Researcher: The target is a DUF2591 domain-containing protein from Pseudomonas: MTDPIEVKTADLVGEALGWAVGKAEGLDVFLAPPQYGNPWRVFARYQATATERIKRYNPWEDWALAGPLLEKHRVWMHVSGTTWSALISGWVGGEERPTVAICRSIITAKFGDTVQVPKELING

The starting design is a 67-residue minibinder: SAEERMERHLDRYWRRMWAYARAVAEDDYEGEEDLERRLEAMERAERAVRRIKRENPELFERLLRSS

Predicted starting complex, target first:
């Protein structure tokens, strides 16, 4: 059911992009299946203070997640008009959002041009 | 030293990049002039880093990796 498939890094969007970033970061990511009106979504498990914390992992759209990644990885970014490009060890360009550019640059640096993601995240 | 100077330029660039990217991502700025000022500051810092990278590419790559 959750068989992984190989996808081009440049084609990752949304939840698939988040999954790949979580894997690149070494996080314990998992999928919440569609229930109660929710689609497939990526969550991460953290060993926090008093109890285990489980939170949405959506760095492609959430600056609270993407900003620390920008700092940690020393991501080089360039903007032309409203189009964002990012570089760590390989150039990634053509993104409309800085959070997406950050995410793709990290995945490219860690995994290169392709990455394994659950097939459930590709169609939906 | 040359290394300390490059580190300062890199740090300045990342701080300004962070500020601009956050302002855009969260729609958190005081009008178009504020956004333009942040972009200009980032671009100035980027040009400074590009100049130093051209002059000493090995030092640039070393510092980037050690960061």
């Amino acid at each position: 059911m959750t068989d992984p498939i190989e996808v081009k890094t440049a084609d990752l969007v949304g939840e698939a992009l988040g999954w790949a970033v979580g894997k690149a970061e070494g996080l314990d990511v998992f999928l919440a299946p569609p229930q109660y009106g929710n689609p497939w979504r990526v969550f991460a498990r953290y060993q926090a203070t008093a109890t285990e914390r489980i939170k949405r992992y959506n760095p492609w759209e959430d600056w609270a997640l993407a900003g620390p990644l920008l700092e940690k990885h020393r991501v080089w970014m360039h903007v032309s008009g409203t189009t964002w490009s990012a570089l760590i060890s390989g150039w990634v360009g053509g993104e409309e959002r800085p959070t997406v550019a950050i995410c793709r640059s990290i995945i490219t640096a860690k995994f290169g041009d392709t990455v394994q993601v659950p097939k459930e995240l590709i169609n939906g | 030293s040359a290394e300390e100077r490059m580190e300062r330029h890199l740090d300045r660039y990342w701080r300004r990049m962070w500020a601009y990217a956050r302002a855009v991502a969260e729609d958190d700025y005081e009008g178009e002039e504020d956004l333009e000022r942040r972009l200009e500051a980032m671009e100035r810092a980027e040009r400074a880093v590009r100049r130093i990278k051209r002059e000493n590419p090995e030092l640039f790559e070393r510092l980037l990796r050690s960061s």

How does it sit on the target?

Modeller: It has three helices, but no dependable placement on the target. All structures and outcomes here are computed predictions, with no experiment behind them. Each step is compared with the parent sequence, the best design so far. Residues are the binder's unless marked as the target's.

Researcher: What does E26W+F60W do, in the first and third helices?

Modeller: It is predicted to impair binding. Neither version settles on the target, so no contacts explain why.

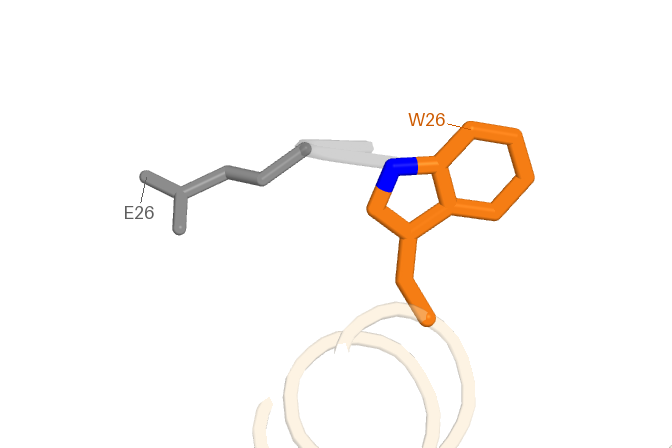
E26W, with the old binder overlaid on the new pose, the old side chain gray and the new orange; target residues, blue in close-ups, are too distant to appear. These views use one predicted model apiece and draw its polar contacts as dashes; the text counts only contacts that most of the models share.

Researcher: And A25I+E26V+L64E+S67W, in the same helices and the tail?

Modeller: That underperforms in silico. Despite the added hydrophobic side chains, the placement stays uncertain, and so does the cause.

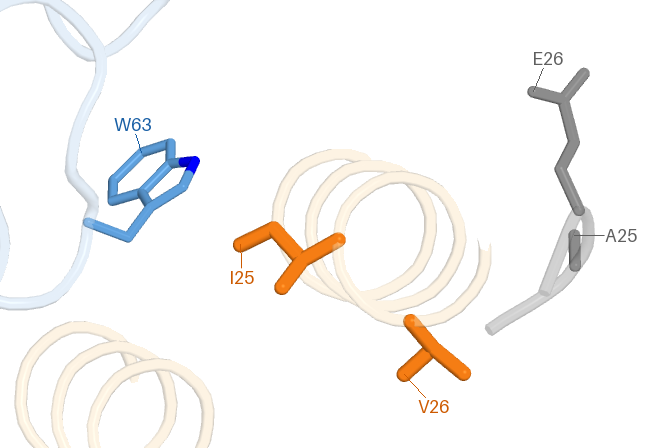
A25I and E26V near target W63, with the old binder overlaid on the new pose.

Researcher: Y13M alone trades a first-helix aromatic ring for a flexible side chain. How does it fare?

Modeller: It is computed to be unfavorable. The tyrosine may be useful, but there is no reliable pose to show how.

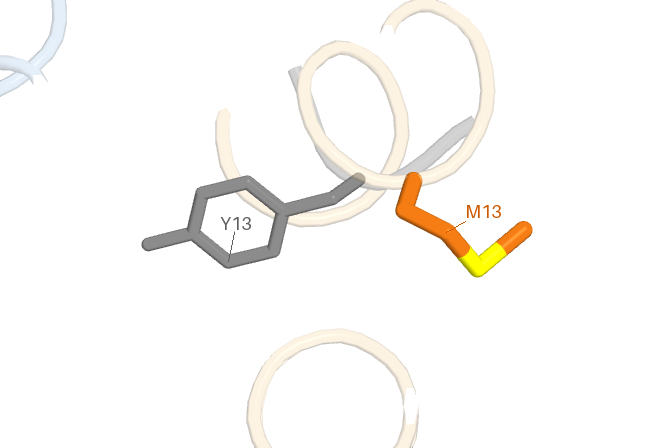
Y13M, with the old binder overlaid on the new pose and no target residue near enough to draw.

Researcher: What about Y13L+W14R+E26Q+F60I, which removes three aromatic side chains?

Modeller: Predicted binding is essentially unchanged, and the parent sequence stays. With neither design firmly placed, this says little about those rings.

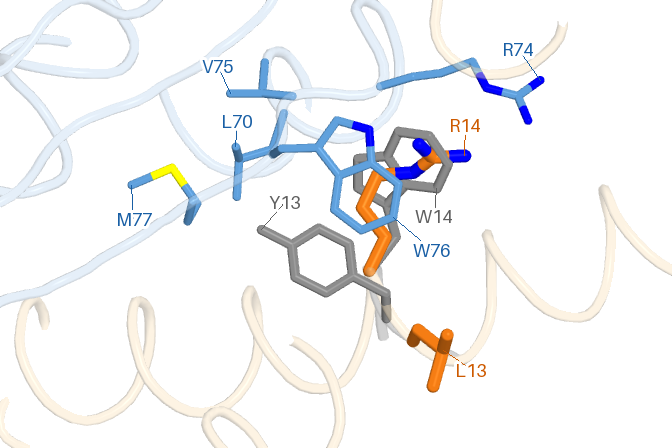
W14R and Y13L with target L70, R74, V75, W76 and M77.

Researcher: And W14F+W18R+R22E+E26A, all in the first helix?

Modeller: It is predicted to bind worse. The pose is still unresolved, and no single mutation can be blamed.

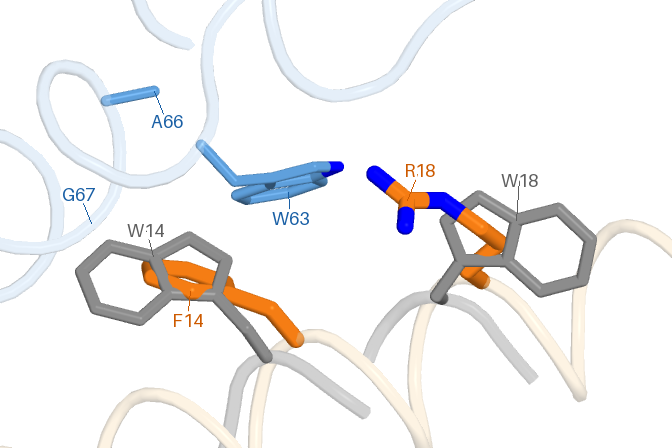
W14F and W18R near target W63, A66 and G67, with the old binder overlaid on the new pose.

Researcher: W14Q+W18T+A21L+V49W replaces those tryptophans with polar residues and adds bulk elsewhere. What happens?

Modeller: The set is predicted to be damaging, again without trustworthy contacts to explain it. The starting design remains the parent sequence.

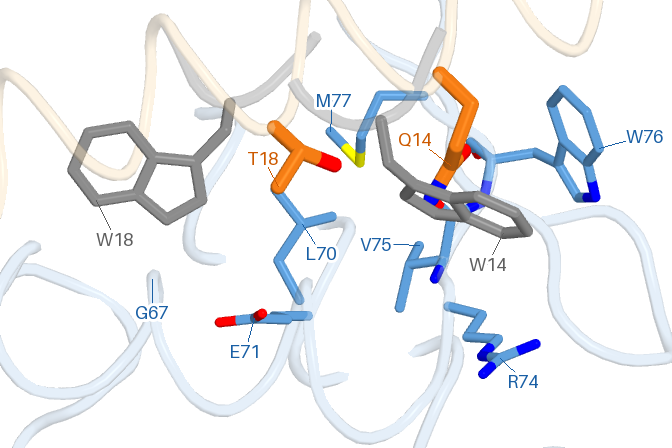
W14Q and W18T with target residues including L70, E71, R74 and W76.

Researcher: E46K reverses a charge in the second helix, where the glutamate has no defined partner. What follows?

Modeller: It is predicted to improve binding and is carried forward. The binder now takes a definite position, with K46 hydrogen bonding to H78 on a target strand. As the only mutation, it earns the credit. Lysine's long reach and hydrogen-bond-donating tip probably help fix the helix against that strand.

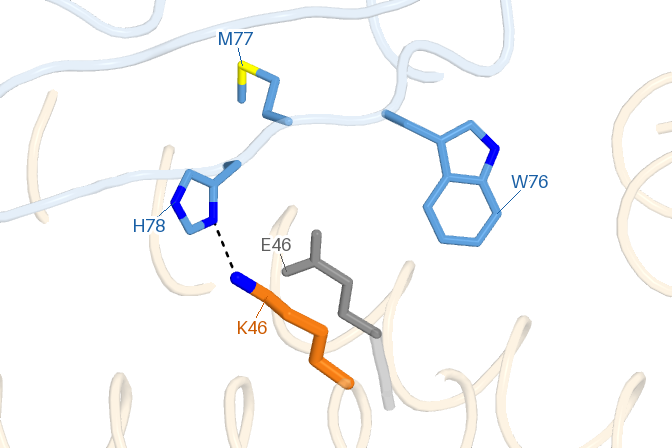
E46K with target W76, M77 and H78.

Researcher: What does W14F+W18R+D34E+L64R replace, and with what result?

Modeller: W14 lies against target L70 and W76, and W18 against target W63 and L70. D34 and L64 have no lasting contacts. The variant outperforms the parent sequence in silico and replaces it.

F14 now rests on target R74, while R18 still touches target L70 and forms a salt bridge with target E71. R64 lies along target W76, hydrogen bonds to the backbone of target I88, and uses its own backbone to bond with target R74. K46 gains target W76 and the backbone of target M77, though Y20 loses target V79.

Arginine plausibly suits position 18 because its stem can cover a leucine while its tip meets an acid. Yet W14F and W18R also belonged to an unfavorable set before E46K, so context seems to matter, and no mutation here is isolated.

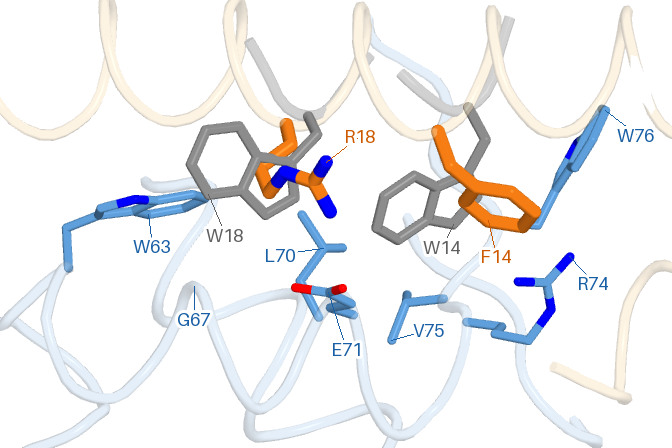
W18R and W14F with target residues including W63, L70, E71, R74 and W76.

Researcher: In E30G+L39F, loop residue E30 has no steady partner, and second-helix L39 only grazes target V79. What is the effect?

Modeller: The pair is computed to be favorable and is kept. G30 has no partner either, and F39 still only grazes target V79, so the contacts don't explain the gain. Glycine might ease the turn between helices.

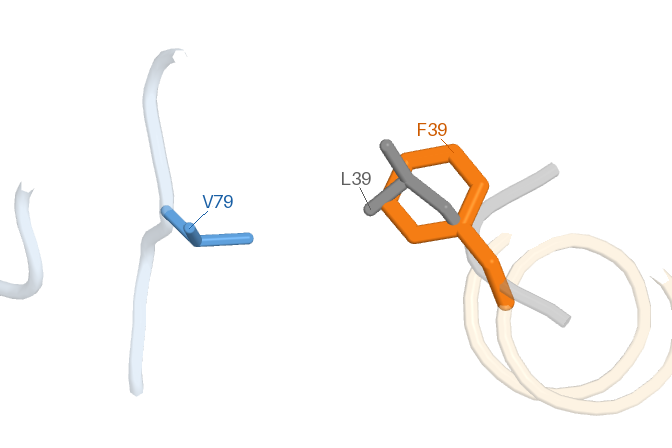
L39F beside target V79.

Researcher: How about D11L+R18H+E26Q+K46Y?

Modeller: D11 and R18 form salt bridges with target R74 and E71, respectively. E26 touches target W63, and K46 holds the target strand from W76 to H78. The variant is predicted to bind far worse and loses its defined pose. Removing both salt bridges and the lysine's hydrogen bonds is a likely cause, though their shares can't be separated.

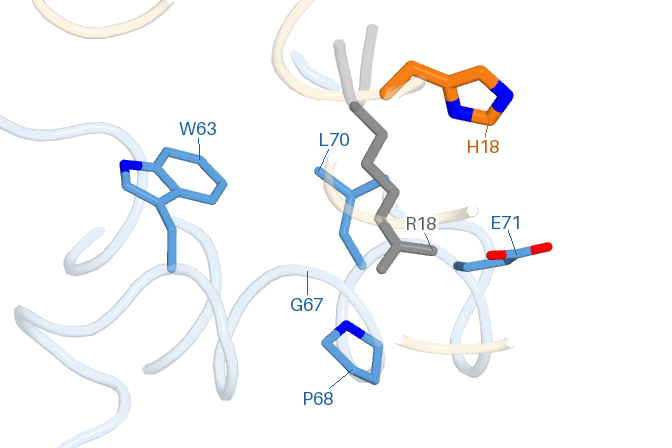
R18H with target W63, G67, P68, L70 and E71.

Researcher: A21, in the first helix, nestles among target W63, W84 and P98. What does A21W do?

Modeller: It is predicted to be severely damaging, and no reliable placement survives. Alanine probably lets the helix approach these rings closely, leaving no room for tryptophan.

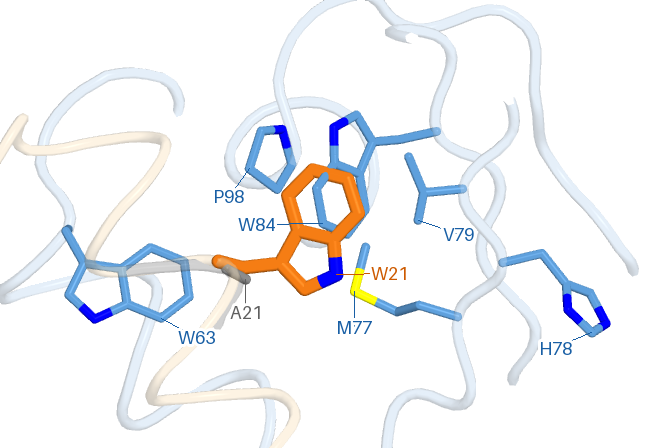
A21W overlaid on the earlier pose, with target residues including W63, W84 and P98.

Researcher: And N56D, at a loop position with no persistent target contact?

Modeller: It is predicted to be tolerated, without a gain, and isn't kept. D56 also stays clear of the target. Elsewhere, F14 picks up target E71 and K46 loses its bond to the backbone of target M77, among other shifts with no apparent net effect.

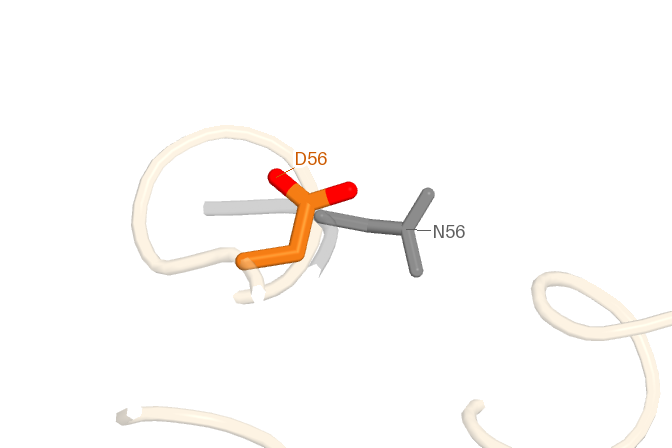
N56D, with no target residue close enough to draw.

Researcher: What about V24M+L35R+F39L+R64L, which restores two original leucines?

Modeller: V24 touches target W84 and P98, L35 has no steady partner, and F39 brushes target V79. R64 contacts target R74, W76, L87 and I88. The combination is predicted to be advantageous and becomes the parent sequence.

M24 now leans on target W63, and L39 on target W84. L64 retains target W76 and the backbone bond to target R74, which needs no particular side chain. Y20 gains target W63, A25 gains target A64, and Y13 hydrogen bonds to the backbone of target V75. Better hydrophobic packing around the target's tryptophans may be responsible, but the credit belongs to the set.

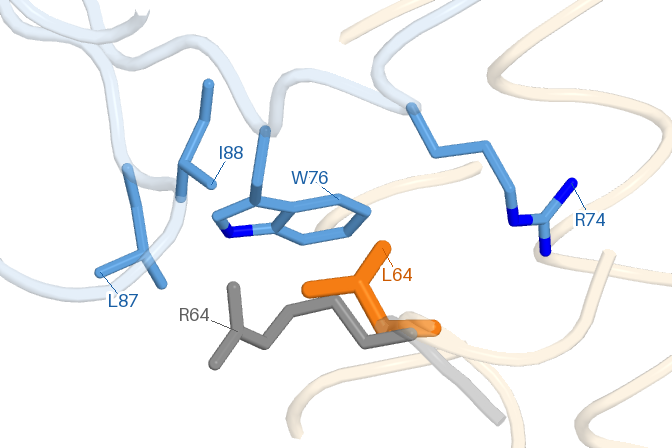
R64L with target R74, W76, L87 and I88.

Researcher: F14 rests on target R74, and K46 contacts target W76, M77 and H78. How does F14E+K46F fare?

Modeller: It underperforms by a wide margin in silico, and the binder shifts. E14 forms a salt bridge with target R74 and touches target W76, while F46 merely lies against target H78. Y20 and A25 lose target W63. Phenylalanine can't supply lysine's hydrogen bonds, which may outweigh the new salt bridge, though E14 could itself be harmful.

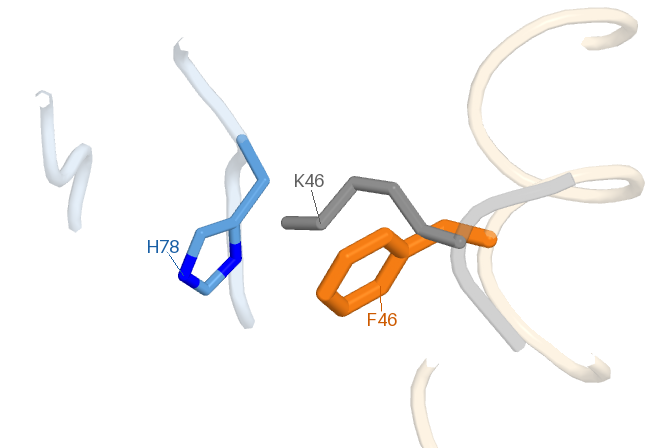
K46F beside target H78, with the old binder overlaid on the new pose.

Researcher: R65, in the third helix, hydrogen bonds to the backbone of target H73 and R74 and touches target I88. What about R65D?

Modeller: That is predicted to impair binding. D65 loses those bonds and scarcely reaches target I88. Aspartate is short and can't donate hydrogen bonds to backbone carbonyls, which likely accounts for the loss.

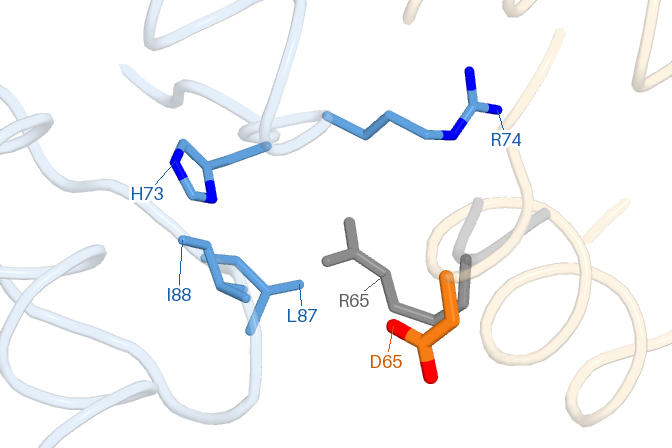
R65D with target H73, R74, L87 and I88.

Researcher: K46L+F60E changes the lysine on the target strand and a phenylalanine lying against target W76. What is predicted?

Modeller: It is computed to be strongly unfavorable, with no settled pose. Leucine lacks the lysine's polar tip, and glutamate is a poor cover for an aromatic ring. Either or both could be responsible.

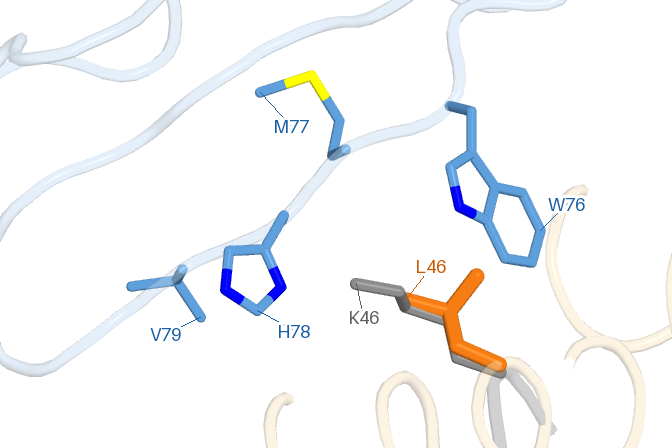
K46L overlaid on the earlier pose, with target W76, M77, H78 and V79.

Researcher: R18 forms a salt bridge with target E71. What does R18K do?

Modeller: Predicted binding is about level, so R18 stays. K18 preserves the salt bridge and lies against target E71, suggesting that either long, positive side chain serves here.

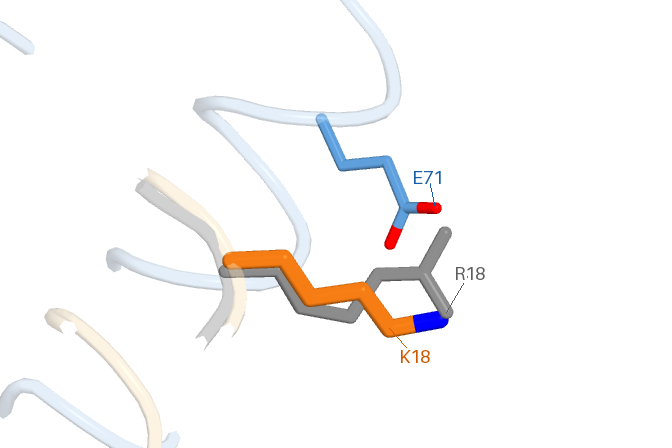
R18K beside target E71.

Researcher: And F14E+M24L, where F14 touches target R74 and M24 touches target W63?

Modeller: It is predicted to bind much worse, and its placement becomes uncertain. Both variants containing F14E fare badly, which casts suspicion on losing the ring. Neither isolates it, however, and branched leucine may fit less well than methionine at position 24.

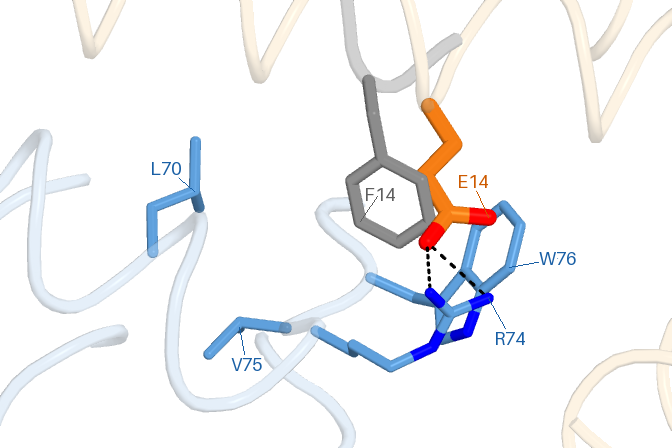
F14E with target L70, R74, V75 and W76.

Researcher: Which design is best overall?

Modeller: The parent sequence from the V24M+L35R+F39L+R64L step. It carries W14F+W18R+V24M+E30G+D34E+L35R+E46K relative to the start and is predicted to bind far better, with a confidently modelled interface: SAEERMERHLDRYFRRMRAYARAMAEDDYGGEEERERRLEAMERAKRAVRRIKRENPELFERLLRSS

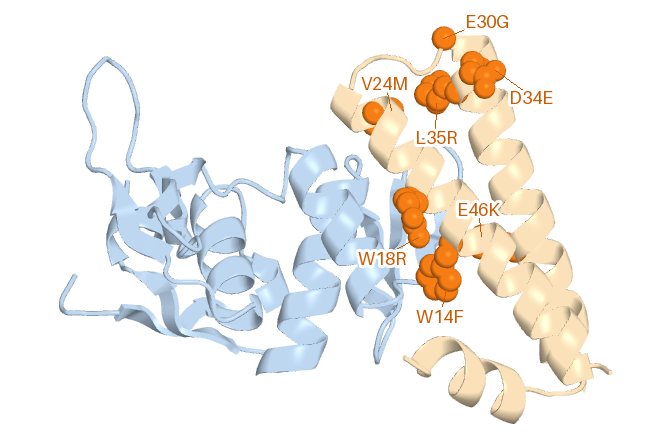
The whole final complex, with the target pale blue, the binder pale orange and side chains that differ from the start as orange spheres.

Researcher: What does this target want from a binder?

Modeller: The predictions favor hydrophobic cover on two patches. L10, Y13, V49, F60 and L64 gather around target W76, while Y20, A21, M24 and A25 meet target W63, with L39 on target W84. Position 21 appears to need a small side chain.

They also favor well-placed polar groups. Lysine at 46, reaching target H78 and the backbone of target M77, has the clearest support. Arginine suits 65, facing the backbone of target H73 and R74, and arginine or lysine suits 18, opposite target E71. Target R74 is met by F14 and by the binder's backbone at 63, 64 and 66.

They disfavor tryptophan at 21 and aspartate at 65. On the weaker evidence of combined mutations, they also disfavor replacing K46 or putting glutamate at 14 or 60, even when glutamate at 14 offers a salt bridge.